Designing a minibinder against APE_0939

The target is the UPF0248 protein APE_0939 from Aeropyrum pernix: MGRRRSDIYEAVRRVLNYPLEDRGDYSIVYRHRVEGVGEVLREARLESVARVDKWAVHLVNGDSIPLHRIVEIRGPRGETVWRRGLGWLEDLSSRRRTAD

The starting design is a minibinder of 77 residues: MSEEMEEEVEEYEEVLYGDPYMLAGVRENPNLSLDELVAIALAEALKYSDNNPDDYAIMYHAIRRAFARLLAEAAAQ

Predicted structure:
């Protein structure tokens, strides 16, 4: 598993496979174009995600977010845990805390 | 293409290049050109766009780069 890059598709799938209520506190930050304004950042909680494929994150309300528009995944306290271009900034919660 | 867009294209290219269904599409359609493979995949990808013209450009270039690499690999092996 070495360096298959932690791309956005795999990152979202990993968090979606977290047990239960834990994943609901994560969110995806993405770019959204607003006519007349330009692009703004928006946030979707992972509890609102039905599934992900190589094209998009598909929300339970029927909307979709193309993968390339996703710039970050945030953890329960709003901290960035994954960022486009950088991958996982830290293990999702448990690993970094007890580094030797 | 802007430098920010190039970064997005490169990252999405890697997602697509690593997807086994993209490789299967190349192998199962030996008579399709690069442009034809791109057109088919882009049509699917654009179903999830909100008419954002940057989505078109990013998806097109990422899909094309991924297929070009996969075609080159298939031809080499």
């Amino acid at each position: 598993m070495g360096r298959r890059r932690s791309d956005i598709y795999e990152a979202v799938r990993r968090v979606l496979n977290y047990p239960l209520e834990d994943r609901g506190d994560y969110s995806i930050v993405y770019r959204h174009r607003v006519e007349g304004v330009g692009e703004v950042l928006r946030e979707a909680r992972l509890e609102s995600v039905a599934r992900v494929d190589k094209w998009a994150v598909h929300l339970v309300n029927g909307d979709s977010i193309p993968l390339h528009r996703i710039v970050e995944i945030r953890g329960p306290r709003g901290e960035t845990v994954w960022r486009r271009g950088l991958g996982w900034l830290e293990d999702l919660s448990s690993r970094r805390r007890t580094a030797d | 293409m802007s430098e920010e867009m190039e970064e997005e294209v490169e990252e999405y290219e890697e997602v697509l290049y690593g997807d086994p269904y993209m490789l299967a599409g190349v192998r199962e359609n030996p008579n399709l050109s690069l442009d034809e493979l791109v057109a088919i995949a882009l049509a699917e990808a654009l179903k999830y766009s909100d008419n954002n013209p940057d989505d078109y450009a990013i998806m097109y270039h990422a899909i094309r780069r991924a297929f070009a690499r996969l075609l080159a690999e298939a031809a080499a092996q």

The site on the target includes W55 and K54 in a loop, A56, H58, S64 and P66 in strands, and L67, H68 and R69 in a helix. It also takes in the target's Y9, basic R31, R33 and R84, and acidic D7 and E39. All structures and outcomes here come from computer predictions assessed at the interface, and none is measured. Each trial mutates the current lead, the best binder so far, which is initially the starting design.

Trial 1. Binder Y12 hydrogen-bonds to the backbone of target K54 and rests against L67 and H68. Binder Y21 grazes target K54, while binder Y48 covers target W55, A56, H58 and S64. What does Y12Q/Y21E/Y48K do? Result: The modelled interface deteriorates sharply. No reliable binding arrangement emerges, perhaps because flexible polar chains cannot replace the packing of aromatic rings.

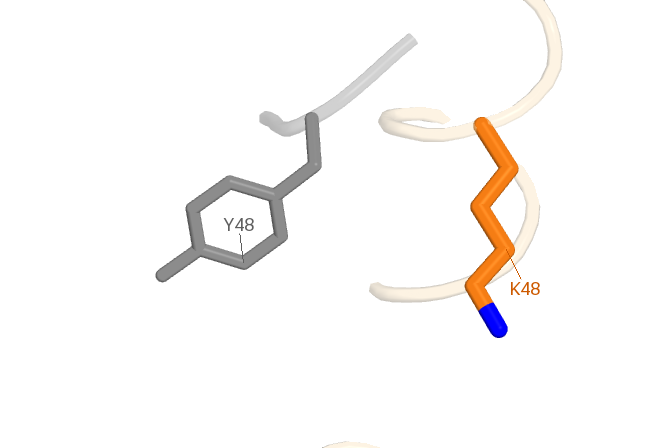
Y48K with the old binder laid onto the new pose, old side chain gray and new orange; target residues, blue in the close-ups, are too distant to draw here. Each close-up shows one of several predicted models, with close polar atoms joined by dashes; the discussion ignores those that don't recur across predictions.

Trial 2. Binder D19 forms a salt bridge with target K54, whose backbone holds binder Y12, and binder S49 skims target P66. How does Y12W/D19Q/S49Y fare? Result: Predicted affinity is far lower. The binder cannot be placed with confidence; added bulk and the lost charge are both possible causes.

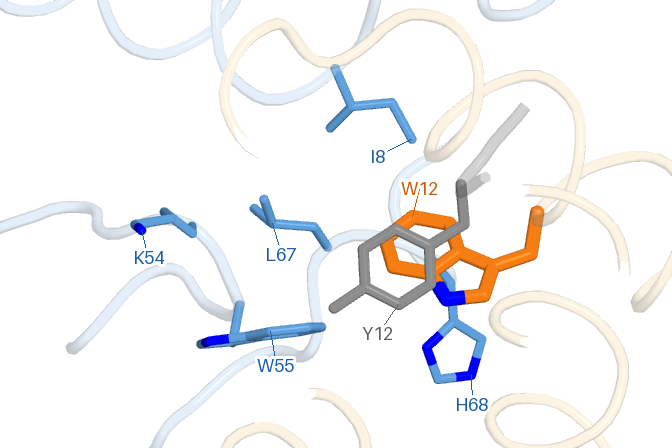
Y12W with target I8, K54, W55, L67 and H68.

Trial 3. Binder E8 pairs with target R31 and touches R84, and binder N52 brushes target R33, E39 and R69. Binder D55 hydrogen-bonds to target H68 and pairs with R69. What follows from E8H/N52Y/D55Y? Result: Predicted affinity is about the same, and the current lead stays. H8 contacts target H68 and R84, Y52 contacts target H32, P66 and R69, and Y55 meets target P66 and the W55 backbone. New packing and hydrogen bonds may offset the lost salt bridges.

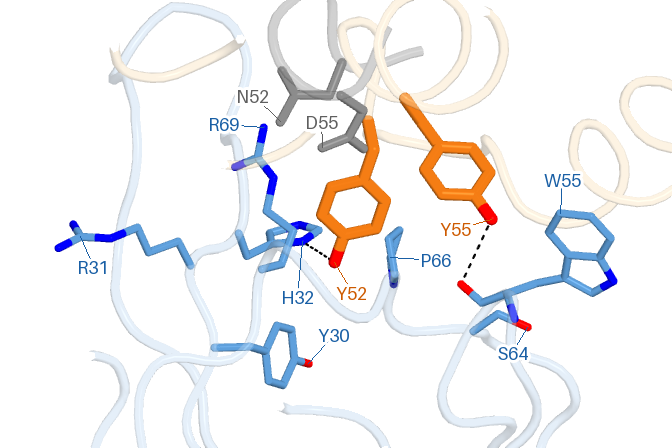
N52Y/D55Y with target H32, W55, P66 and R69.

Trial 4. In binder helix 3, A41 and A45 lie against target W55, while binder D19 pairs with target K54. What happens with D19R/A41F/A45M? Result: The modelled interface deteriorates greatly. No dependable pose remains. Larger side chains may crowd the tryptophan, and arginine may repel the lysine, but these effects are not separated.

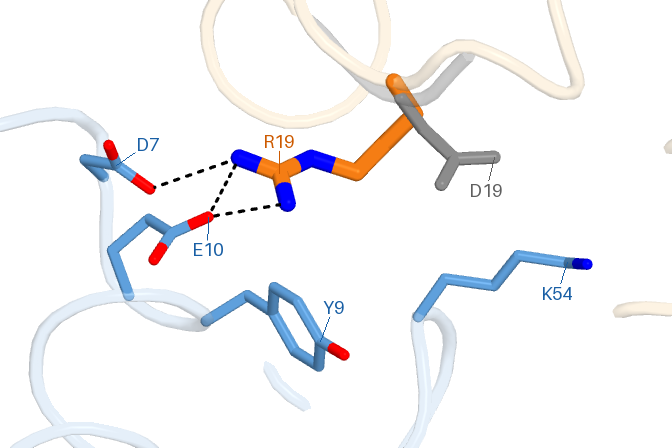
D19R with target D7, Y9, E10 and K54.

Trial 5. Binder M5 has no lasting target contact, and the binder's loop residue N52 only brushes target R33, E39 and R69. What does M5L/N52D change? Result: The modelled interface improves, and both mutations enter the current lead. D52 forms a salt bridge with target R33, despite the like charge of nearby E39, while L5 stays out of contact. The new pairing is a plausible explanation, though neither mutation is tested alone.

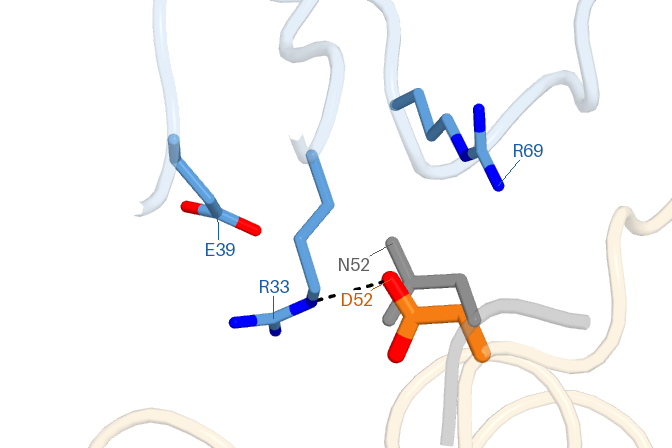
N52D with target R33, E39 and R69.

Trial 6. Y21, in binder helix 2, grazes target K54. What is the effect of Y21W? Result: Predicted affinity hardly moves, so Y21 stays. The tryptophan rests on target K54 and W55, but binder M22 loses its contact with target K54 and salt bridges shift elsewhere. Gains and losses seem to cancel.

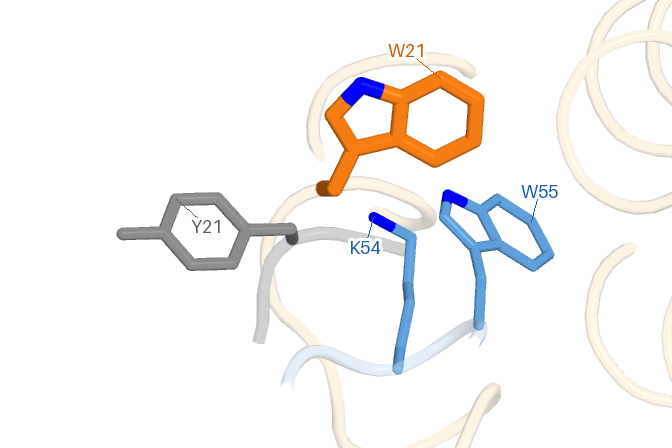
Y21W with target K54 and W55.

Trial 7. E4, in binder helix 1, makes no consistent contact with the target. How does the charge reversal E4R fare? Result: Predicted affinity is higher, and the mutation is kept. Binder R4 forms a salt bridge with target E39, which apparently outweighs its closeness to the target's positive R31.

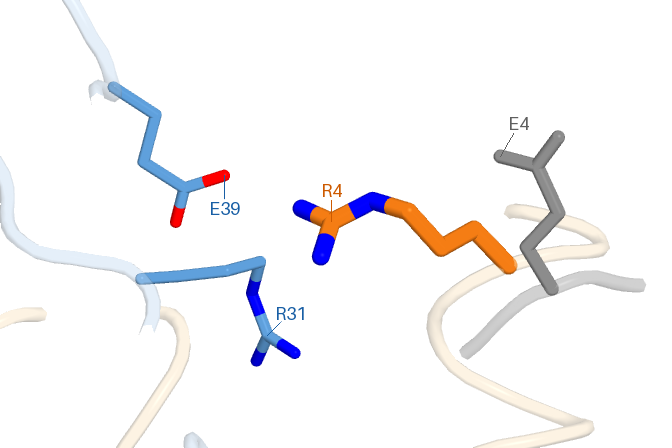
E4R with target R31 and E39.

Trial 8. Binder R4 pairs with target E39, binder V9 has no regular contact, and binder V15 touches target Y9. What does R4E/V9I/V15I do? Result: The modelled interface deteriorates. The bridge to target E39 disappears, I9 makes no lasting contact, and I15 meets target D7 and I8. Given trial 7, undoing the arginine probably contributes.

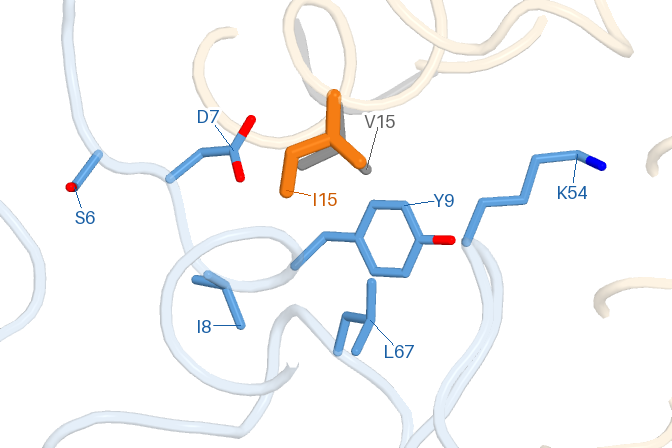
V15I with target D7, I8, Y9 and K54.

Trial 9. Binder D19 pairs with target K54, binder P20 has no stable contact, and binder D55 engages target H68 and R69. What comes of D19E/P20D/D55Y? Result: Predicted affinity is much lower. There is no trustworthy pose to explain it. D55Y is tolerated with different partners in trial 3, so it cannot simply take the blame.

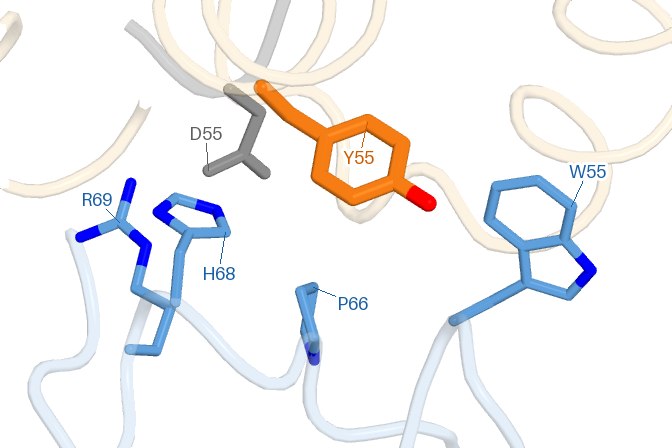
D55Y with target W55, P66, H68 and R69.

Trial 10. In the current lead, D52 bridges to target R33 and R69, while binder V9 and A24 lack steady contacts. How does V9I/A24D/D52P compare? Result: The modelled interface deteriorates severely. The binder sits differently, with I9 and P52 out of contact and D24 just reaching target R33. Proline removes the charge and may distort the loop, although the new aspartate could also favor the shift.

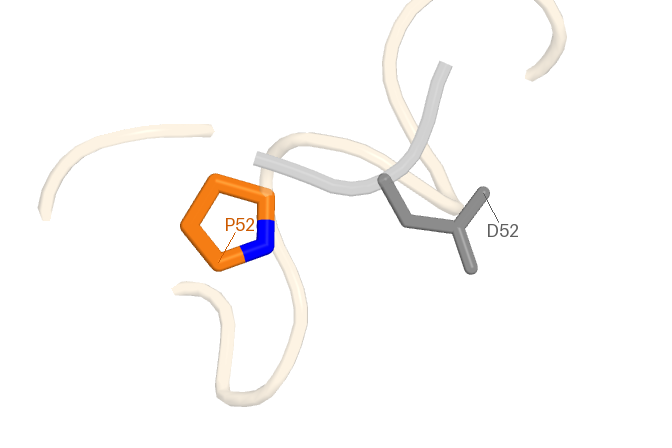
D52P with the old binder laid onto the new pose and no target residue near enough to draw.

Trial 11. Binder Y12 contacts target L67, H68 and the K54 backbone, whereas binder G18 has no regular partner. What does Y12L/G18Y do? Result: Predicted affinity is essentially unchanged, and neither mutation is kept. L12 only skims target K54 and H68, and Y18 grazes target R5. The hydrogen bond from Y12 seems dispensable here, possibly offset by a new one from binder E7 to the backbone of target G85.

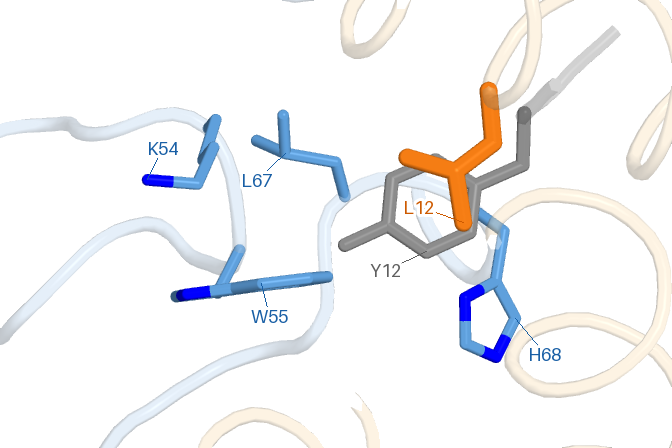
Y12L with target K54, W55, L67 and H68.

Trial 12. Binder M22 lies against target K54, and binder D52 pairs with target R33 and R69. What happens with M22F/D52S? Result: Predicted affinity is lower. F22 contacts target K54 and W55, but S52 scarcely reaches target R69, and binder D19 loses its bridge to target K54. The lost charge pairs may outweigh the added packing.

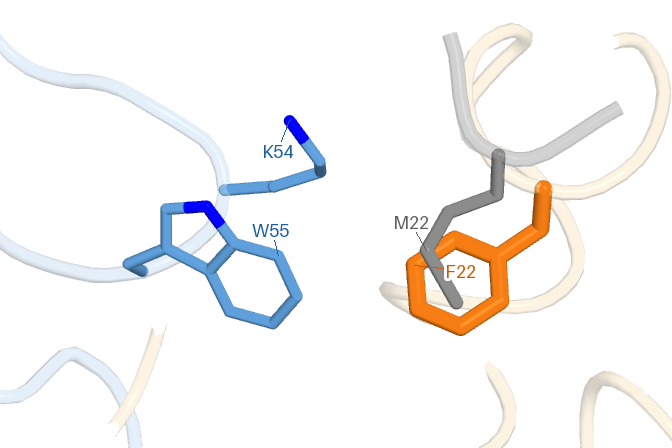
M22F with target K54 and W55.

Trial 13. Y48, in binder helix 3, covers target W55, A56, H58 and S64. What does Y48K do alone? Result: The modelled interface deteriorates drastically. No reliable pose survives, suggesting that a slender, charged chain cannot replace the broad ring on this patch. This mutation could be enough to account for trial 1.

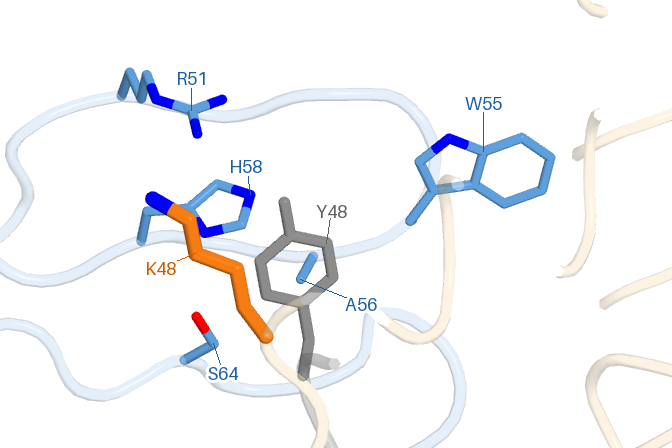
Y48K with target R51, W55, A56, H58 and S64.

Trial 14. Y17, in binder helix 1, has no persistent target contact. What does removing its hydroxyl with Y17F do? Result: The modelled interface holds level, and the current lead is unchanged. F17 also lacks a steady partner, so the hydroxyl probably matters little.

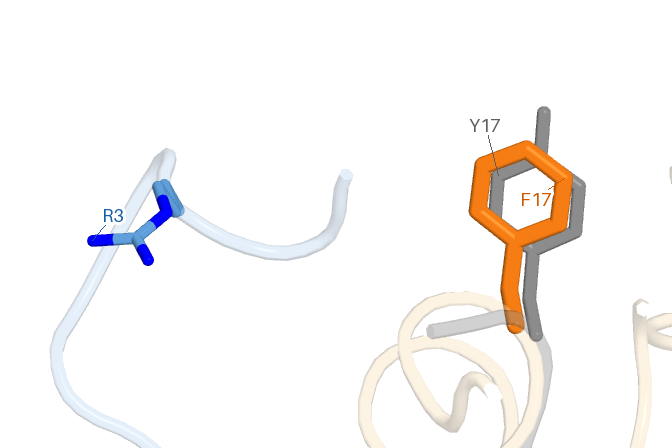
Y17F with target R3.

Trial 15. Binder M22 touches target K54, binder I58 touches target H68, and binder L71 has no lasting contact. How does M22F/I58V/L71E fare? Result: The modelled interface improves, and all three mutations are carried forward. Binder F22 and Y21 both rest on target K54 and W55, V58 still meets target H68, and E71 stays out of contact. Binder E8 gains a hydrogen bond to target H68, although binder L16 and A41 leave target W55 and binder D19 loses its salt bridge. Aromatic packing may help now that D52 is retained, unlike in trial 12, but no mutation is isolated.

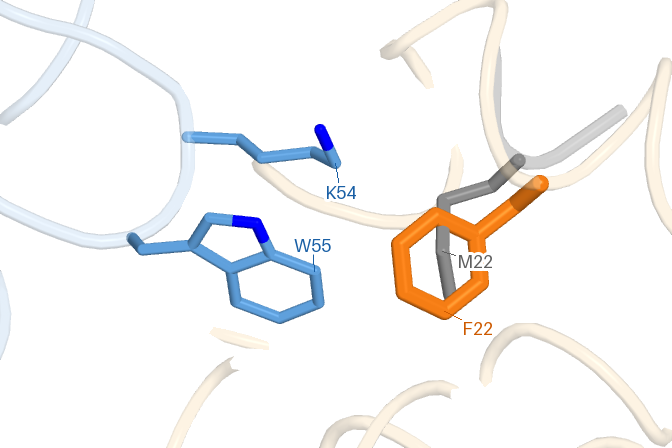
M22F with target K54 and W55.

Trial 16. Binder A45 and I63 sit against target W55, and binder D55 engages target H68 and R69. What follows from A45F/D55L/I63M? Result: Predicted affinity falls steeply. The binder's placement becomes uncertain. Crowding at position 45 would fit trial 4, but leucine also gives up the aspartate's polar contacts.

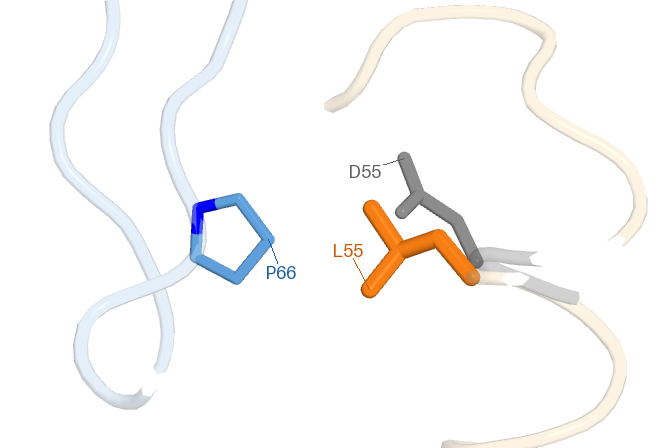
D55L with target P66, the old binder laid onto the new pose.

Trial 17. Binder Y12 contacts target L67 and the K54 backbone, binder L16 touches target K54, and binder D52 pairs with target R33 and R69. What does Y12F/L16Y/D52Y do? Result: The modelled interface deteriorates heavily. No convincing pose is found. Losing the charge at 52 would fit trials 10 and 12, though the missing hydroxyl at 12 or the bulk at 16 may contribute.

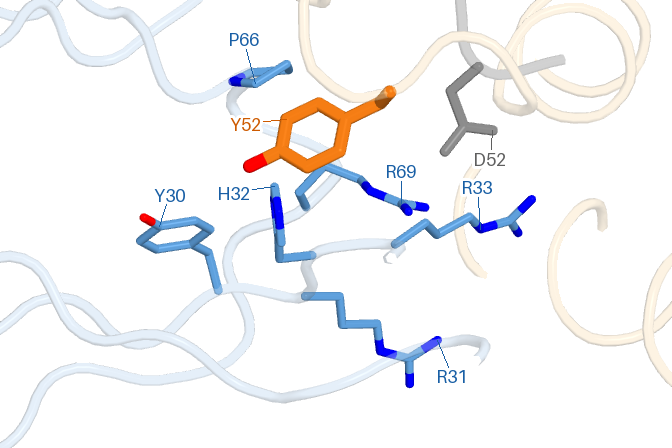
D52Y with target R31, H32, R33, P66 and R69.

Trial 18. Binder R4 lies along target R31 and pairs with E39, while binder Y17 has no regular contact. How does R4W/Y17L compare? Result: Predicted affinity is far lower. W4 still touches target R31 but cannot form the salt bridge, L17 stays out of contact, and binder D54 loses its bridge to target R33. Lost charge pairing is a likely cause, although an effect of Y17L is not excluded.

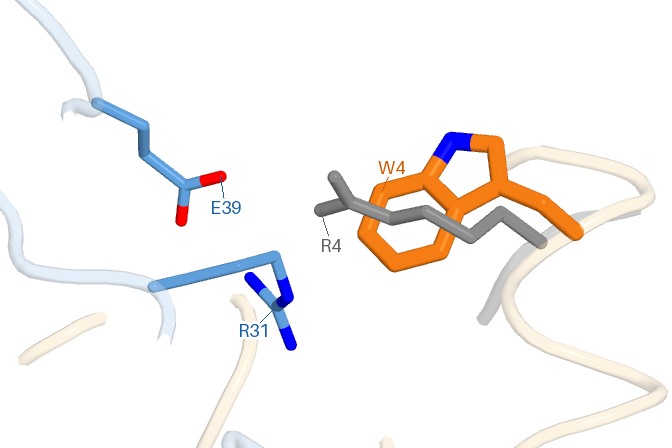
R4W with target R31 and E39.

The best design comes from trial 15 and carries E4R/M5L/M22F/N52D/I58V/L71E. Its interface is confidently modelled, and its predicted affinity is far higher than that of the start.

Its sequence is: MSERLEEEVEEYEEVLYGDPYFLAGVRENPNLSLDELVAIALAEALKYSDNDPDDYAVMYHAIRRAFARLEAEAAAQ

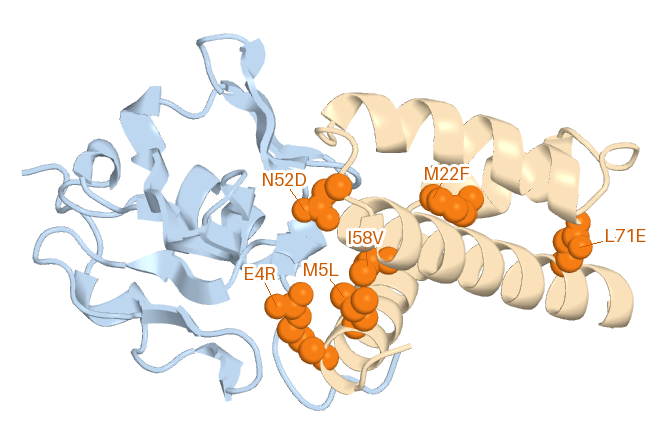
The final complex, with the target pale blue, the binder pale orange and side chains that differ from the start as orange spheres.

The predictions favor a binder that surrounds target W55 and K54 with aromatic and nonpolar side chains. Binder Y48 has the clearest support, and is joined by Y21, F22, I63 and a small A45. Around this patch they favor matching charges: arginine at binder position 4 for target E39 and, with less direct support, aspartate at binder position 52 for target R33 and R69. The binder's acidic E8, E11, D54 and D55 also pair with target arginines, though E8 and D55 can be replaced in at least one combination.

The predictions disfavor lysine at binder position 48 and, in combined mutations, giving up R4 or D52. Variants that enlarge A45 or replace D19 also fare poorly, although those changes are never tested alone.